User: Here are the two sequences.

Target, a DUF3126 family protein from Alphaproteobacteria: MNANETDKLQAYLQSKFSNTNIRLIRRPKADDSVEVMLANEFIGLVYKDDDEGEISYQFQMAIIEEDLG

Starting nanobody: QVQLQESGGGLVQAGGSLRLSCAASGNIYSILSMGWYRQAPGKERELVASITSGGRINYADSVKGRFTISRDNAKNTVYLQMNSLKPEDTAVYYCAAKQLVPPGPGYPRAPVKPYWGQGTQVTVSS

The predicted pose of the binder on its target:
Amino acid sequence: MNANETDKLQAYLQSKFSNTNIRLIRRPKADDSVEVMLANEFIGLVYKDDDEGEISYQFQMAIIEEDLG
Amino acid sequence: QVQLQESGGGLVQAGGSLRLSCAASGNIYSILSMGWYRQAPGKERELVASITSGGRINYADSVKGRFTISRDNAKNTVYLQMNSLKPEDTAVYYCAAKQLVPPGPGYPRAPVKPYWGQGTQVTVSS
Repeated sequence: MNANETDKLQAYLQSKFSNTNIRLIRRPKADDSVEVMLANEFIGLVYKDDDEGEISYQFQMAIIEEDLG
Repeated sequence: QVQLQESGGGLVQAGGSLRLSCAASGNIYSILSMGWYRQAPGKERELVASITSGGRINYADSVKGRFTISRDNAKNTVYLQMNSLKPEDTAVYYCAAKQLVPPGPGYPRAPVKPYWGQGTQVTVSS
């Protein structure tokens, strides 16, 4: 994902969840995905899905048992 | 790929202390948690302590009040301070990390993948 896509996705998620602490972080060699941060916490990924020319973006939040107590 | 390198194990008398370190290297992005597990001969590997990306800390009941996990994010390193050691703490201690891996061919959703260190022996003598 390029910087322009990432900025648009970040703005969308911040608006959708009313939370400016949501940040999308691009990483080296992560061509089609970005990290979702809530302040300083890594909470999931946004990745680009291209199904035969149909572009969509998937947000997957991973909830591990360790975080549930 | 995440590589984990433990250090700080050894032989210590009961009542003593050890500090384990685990340095993470390689592709160390998207880490959901890091922690310590241990396995004594003839027993299953068990959680000792973990710290999540959000800072939640978990301890096994058997080590609460004696062991402390901490994290240095700048060094991508977690530590286990083990105080008031008992012979029952004798085990191989493994560092572990859980990474959220982007989906790829044949994997339509991102899996959580565990990574393990080689282990370090802790032996507590009477």

Where do they meet?

Reply: The nanobody's CDR loops cover target strands bearing Glu35, Phe42, Leu45 and Tyr47, loop residues Ala62 and Ile64, and helical Glu66 and Asp67. Numbering is sequential along each chain, not by antibody convention. All structures and outcomes here are computed, not measured.

User: Is L32I in the nanobody likely to reinforce the interaction?

Reply: No, it likely undermines it. Leu32 in CDR1 rests against the target's Phe42, Ala62 and Ile64. Isoleucine, branching nearer the backbone, misses Ala62, so shape seems to matter as well as hydrophobicity.

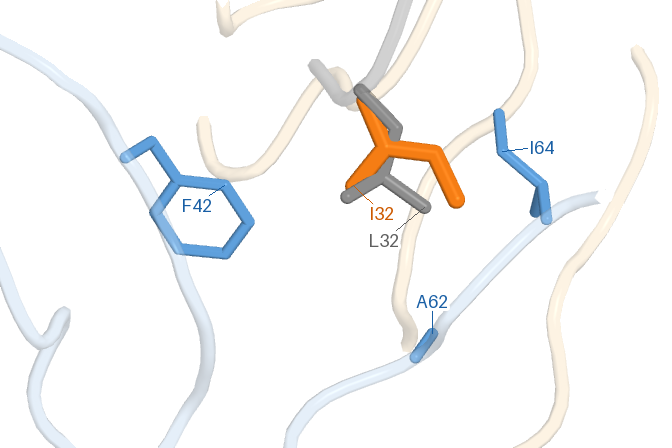
L32I beside the target's Phe42, Ala62 and Ile64, with the old side chain gray, the new one orange and target residues blue. Dashes in these pictures mark polar contacts in a single prediction; the text counts only contacts that most of the models share.

User: True or false: S33Y would cost some binding.

Reply: True, binding is predicted to fall. The binder's Ser33, in CDR1, hydrogen-bonds to the target's Glu66. Tyrosine only leans on Glu66 and Ile64, and the binder's Ser50 also loses its bond to Glu66. The ring may crowd this polar spot.

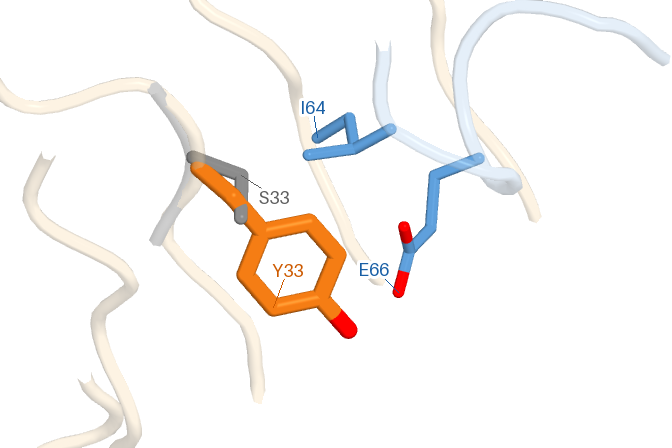
S33Y with the target's Ile64 and Glu66.

User: Can S30P with P102R be regarded as beneficial?

Reply: No, the pair is predicted to be highly detrimental. Ser30 in CDR1 hydrogen-bonds to the target's Glu35 through both backbone and side chain, which proline cannot do. In CDR3, Arg102 keeps proline's contact with the target's Leu45 and adds a hydrogen bond to the target's Ser33. Neither mutation can be blamed alone.

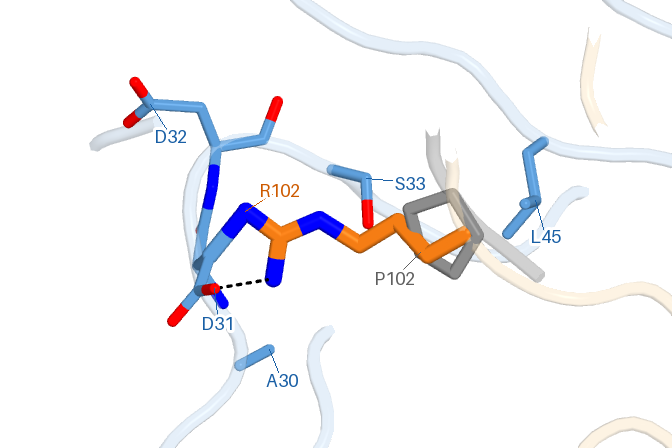
P102R near the target's Asp31, Ser33 and Leu45.

User: Can you tell me whether S53L with K98E damages the interface?

Reply: Yes, binding likely suffers greatly, and no reliable bound structure emerges. Ser53 in CDR2 normally hydrogen-bonds to the backbone of the target's Phe42, while Lys98 in CDR3 forms a salt bridge with its Glu66. Leucine lacks the hydroxyl and glutamate reverses the charge, so either could be responsible.

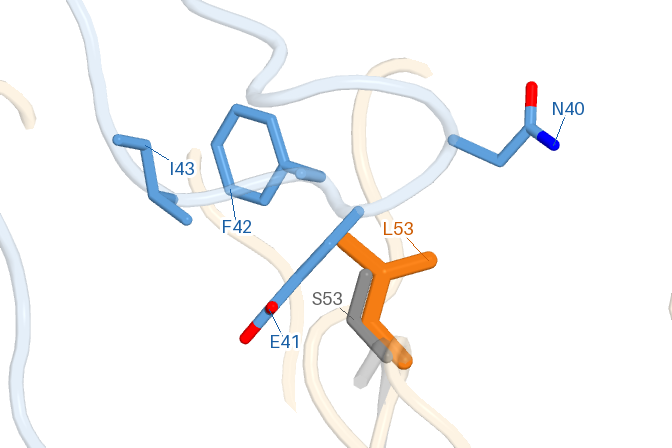
S53L, laid onto the earlier design's pose, near the target's Glu41 and Phe42.

User: Is L100F likely to strengthen the interaction?

Reply: No, it likely weakens it. Leu100 in CDR3 nestles against the target's Phe42, Gly44, Leu45 and Ala62. Phenylalanine also reaches Gln60 and Met61, but the binder's Leu32 loses the target's Ala62. The larger ring perhaps disturbs the neighboring fit.

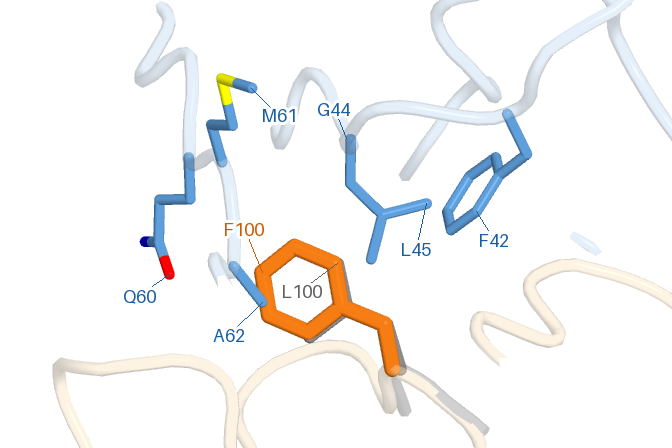
L100F among the target's Phe42, Gly44, Leu45, Gln60, Met61 and Ala62.

User: True or false: L32R would sacrifice binding.

Reply: True, a loss is predicted. Arginine gains salt bridges to the target's Glu41 and Asp67, plus backbone hydrogen bonds, but gives up Ile64. The binder's Thr52 also loses the target's Asp67, and Ser50 its bond to Glu66. The new links apparently fail to repay what they displace.

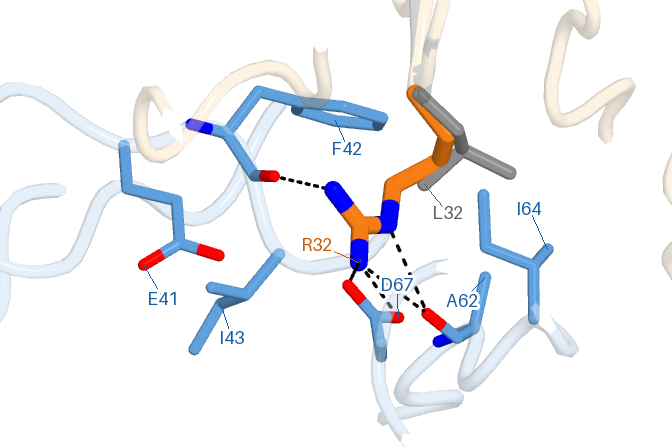
L32R with the target's Glu41, Phe42, Ala62, Ile64 and Asp67.

User: Are L32Y, S33R and S53N together beneficial?

Reply: No, they are predicted to be very harmful, with no dependable docking. They alter a hydrophobic contact and two serine hydrogen bonds at once, so their separate effects are unknown.

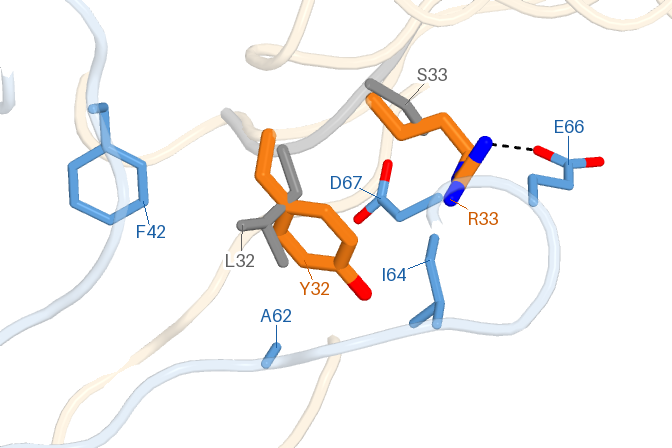
L32Y and S33R near the target's Phe42, Ile64 and Glu66.

User: Does S30V damage the interface?

Reply: Yes, binding likely suffers badly. Valine still touches the target's Phe42, but both hydrogen bonds to its Glu35 vanish. The binder's Tyr29 gains hydrogen bonds, while Ser50 and Ser53 lose theirs and Leu32 slips off the target's Ala62. This suggests Ser30 helps position the wider interface.

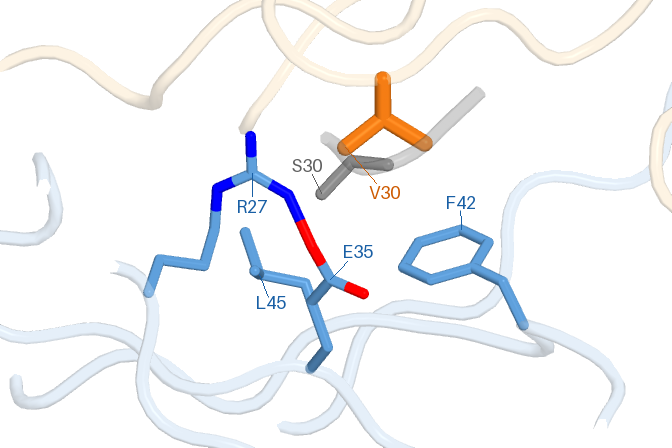
S30V beside the target's Glu35 and Phe42.

User: Are L32S, G54T and V112A likely to reinforce the interaction?

Reply: No, they likely undermine it severely, leaving the binding geometry uncertain. Serine removes Leu32's hydrophobic bulk, a plausible but unisolated cause. Gly54 in CDR2 and Val112 in CDR3 originally just graze the target's Glu41 and Ala62, respectively.

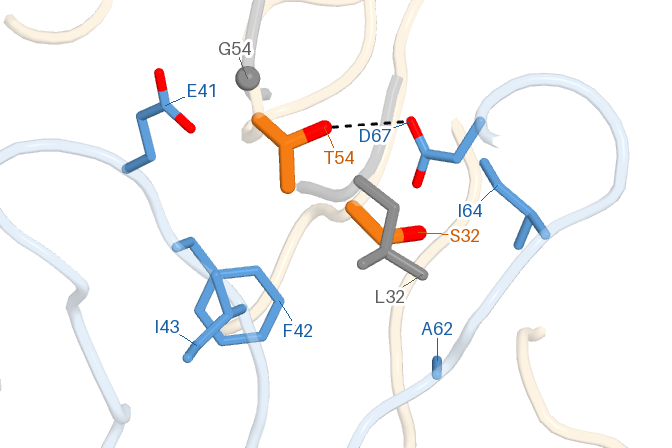
L32S and G54T near the target's Glu41, Phe42 and Ile64.

User: True or false: I31L with T52R would cost binding.

Reply: False; predicted binding is about the same, so the starting design stays. Residue 31 in CDR1 only brushes the target's Phe42 either way. Thr52 in CDR2 touches the target's Glu66 and hydrogen-bonds to Asp67, whereas arginine forms salt bridges with Glu41 and Asp67 and bonds to the target's backbone. These gains may offset the bonds that the binder's Ser33 and Ser50 lose to Glu66.

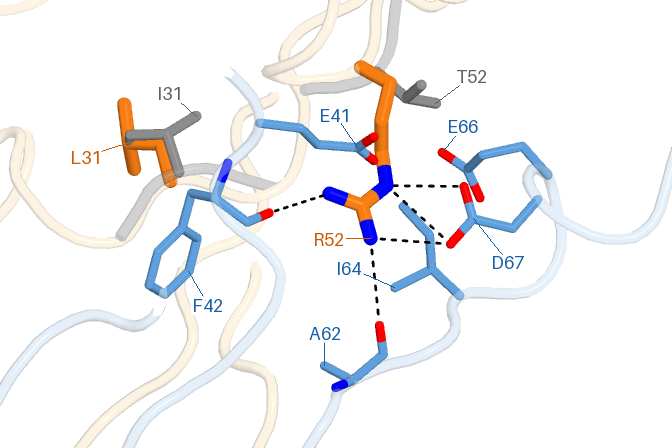
T52R and I31L near the target's Glu41, Phe42, Glu66 and Asp67.

User: Can L100P be considered beneficial?

Reply: No, it is predicted to be strongly detrimental. Proline keeps the target's Phe42 and Leu45 but loses Gly44 and Ala62, and the binder's Ser30 no longer bonds to the target's Glu35. A short, rigid residue probably underfills the patch and may bend the loop.

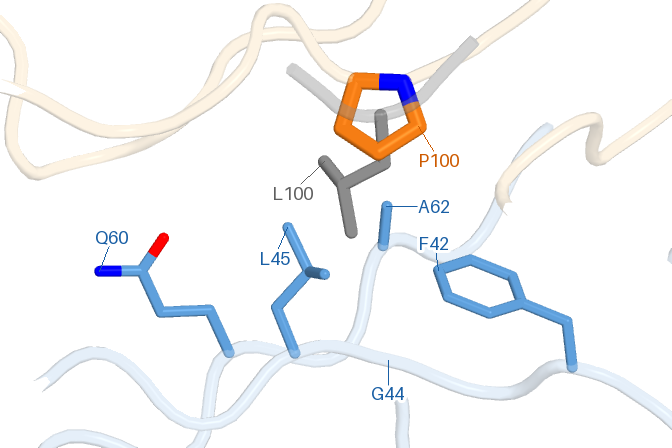
L100P with the target's Phe42, Gly44, Leu45 and Ala62.

User: Could you tell me whether G54D with L100V damages the interface?

Reply: Yes, binding likely drops sharply, and no trustworthy complex is modelled. Aspartate adds negative charge near the target's Glu41, and valine has less reach than Leu100. Either might contribute.

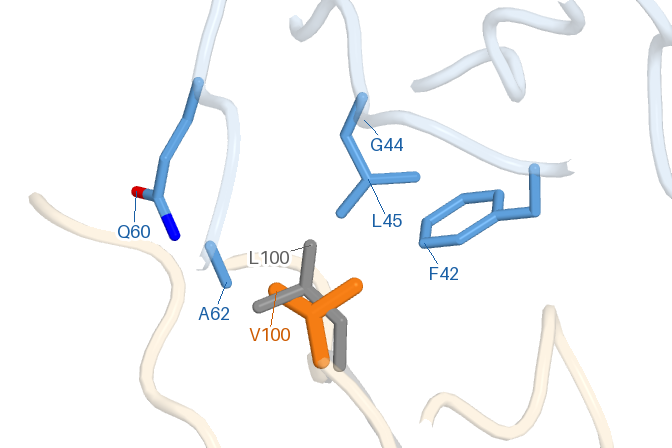
L100V near the target's Phe42, Leu45 and Ala62.

User: Is the interaction likely to be reinforced by S50Y, R56T and R109L?

Reply: No, it is likely undermined. In CDR2, Tyr50 trades serine's hydrogen bond to the target's Glu66 for simple contact, and Thr56 bonds to Asp67 instead of the Glu66 backbone. The binder's Ser33 and Asn58 also lose their bonds to Glu66, which may explain the decline. Residue 109 in CDR3 stays peripheral.

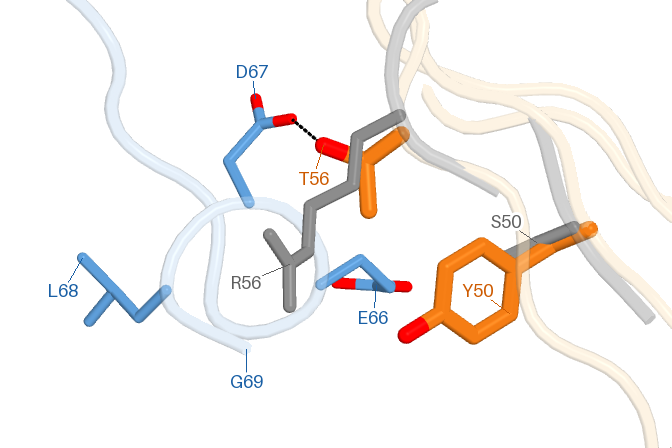
R56T and S50Y beside the target's Glu66 and Asp67.

User: True or false: S50Y, L100N and A110W would cost binding.

Reply: True, a large loss is predicted, with no convincing bound arrangement. Besides replacing Ser50, this variant makes hydrophobic position 100 polar and adds bulk at CDR3's Ala110, whose backbone bonds to the target's Gln60. The effects cannot be separated.

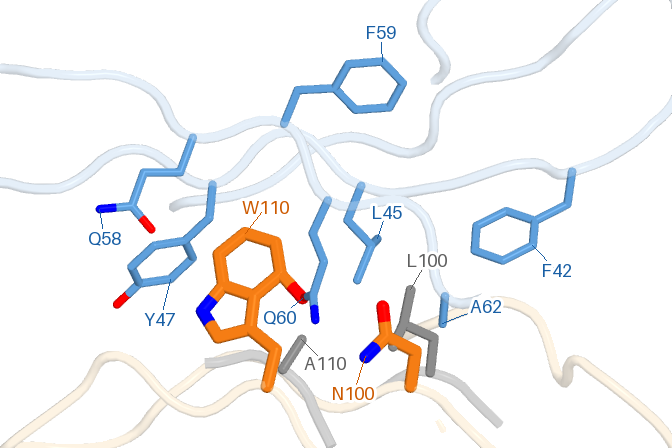
L100N and A110W near the target's Phe42, Leu45, Tyr47 and Gln60.

User: Is V112I beneficial for engaging the target?

Reply: Yes, it is predicted to be beneficial and becomes the best design so far. Valine skims the target's Ala62, and isoleucine skims Ile64 too. The extra carbon may better cover this hydrophobic edge, though the contacts are faint.

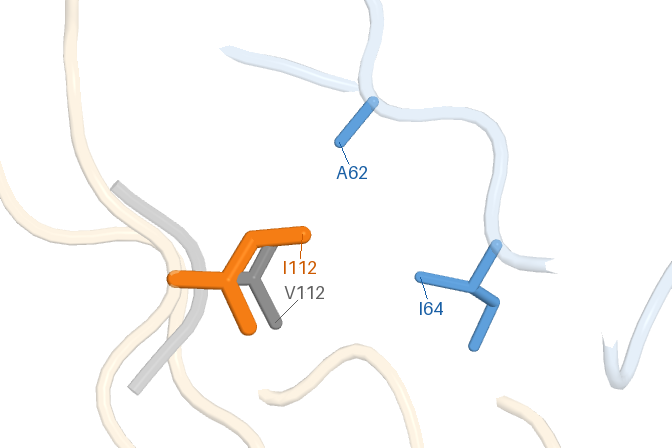
V112I beside the target's Ala62 and Ile64.

User: Does adding R56I, P102G and Y107E damage the interface?

Reply: No, binding likely benefits, and all three join V112I. Ile56 keeps contact with the target's Asp67 but drops arginine's bond to the Glu66 backbone. Gly102 sits more lightly than proline on the target's Ser33 and Leu45, and comes near Asp31. Residue 107 in CDR3 has no lasting contact, while the binder's Tyr29 newly touches the target's Pro28. These shifts do not clearly explain the gain.

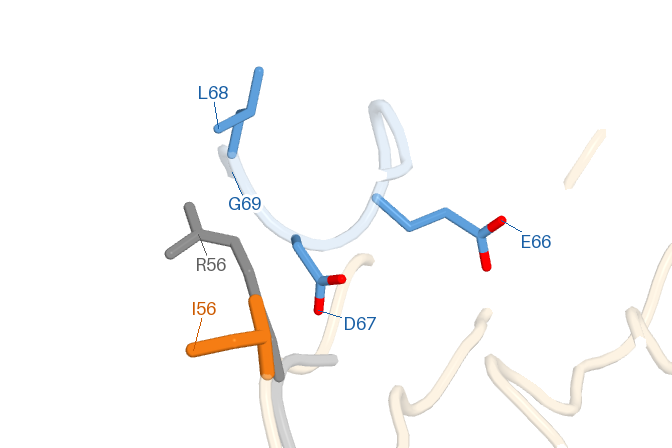
R56I near the target's Glu66 and Asp67.

User: Are P111V and P114D likely to reinforce the interaction further?

Reply: Yes, likely so, and both enter the best design so far. Neither CDR3 position touches the target consistently, before or after, and the binder's Ile56 loses contact with the target's Asp67. Contacts offer no explanation, though removing prolines might let the loop settle differently.

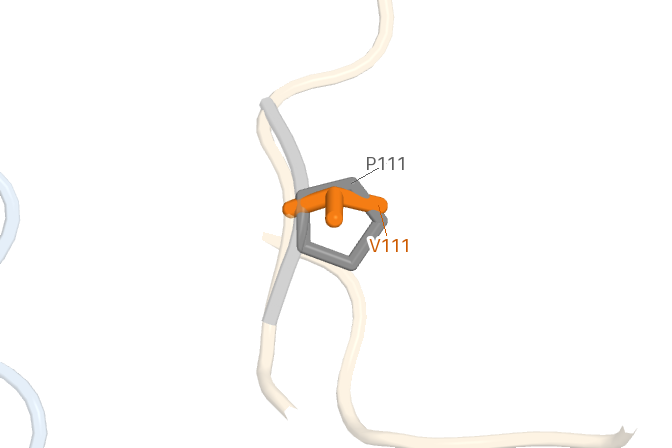
P111V, with no target residue close enough to draw.

User: True or false: S30L with T52V would cost that design some binding.

Reply: True, the predicted loss is large. Leu30 touches the target's Arg27, Glu35, Phe42 and Leu45, but serine's hydrogen bonds to Glu35 are gone. Val52 keeps the target's Glu66 and loses Asp67, and the binder's Ser53 and Leu100 let go of the target's Phe42. The result echoes S30V, though T52V may contribute.

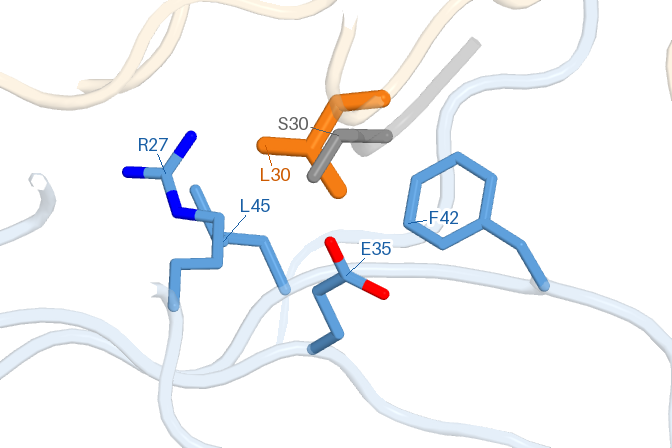
S30L among the target's Arg27, Glu35, Phe42 and Leu45.

User: Which design is best overall?

Reply: The one carrying R56I, P102G, Y107E, P111V, V112I and P114D, which is predicted to bind far better than the start. In its confidently modelled interface, Gly102's backbone bonds to the target's Asp31 and Ile112 rests on the target's Ala62.

Final sequence: QVQLQESGGGLVQAGGSLRLSCAASGNIYSILSMGWYRQAPGKERELVASITSGGIINYADSVKGRFTISRDNAKNTVYLQMNSLKPEDTAVYYCAAKQLVGPGPGEPRAVIKDYWGQGTQVTVSS

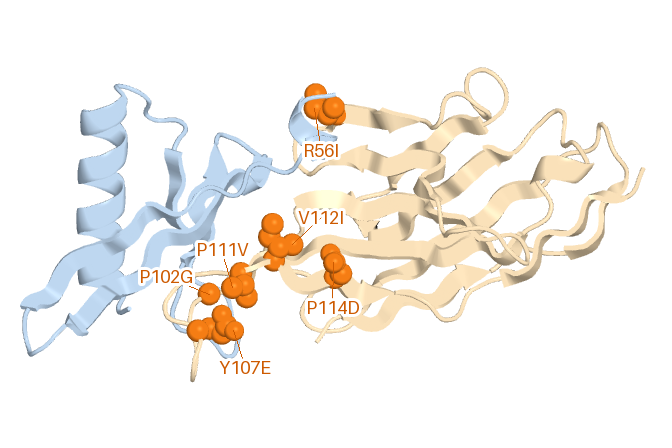
The final complex, with the target pale blue, the binder pale orange and side chains differing from the start as orange spheres.

User: What does this target want from a binder?

Reply: The predictions favor leucines at binder positions 32 and 100, covering the hydrophobic patch around the target's Phe42 and Ala62, with isoleucine at 112 on its edge. Around that patch they favor small hydrogen-bonding residues, above all Ser30 facing the target's Glu35. The binder's Ser33, Ser50, Asn58 and Lys98 engage the target's Glu66, and Ser53 holds the Phe42 backbone, though among these only Ser33 is changed alone.

They disfavor replacing either leucine, putting a nonpolar residue at 30, or placing tyrosine against the target's Glu66. Extra contacts or salt bridges are no guarantee of better predicted binding. The gains come at the margins, mostly in CDR3, with the central residues left intact.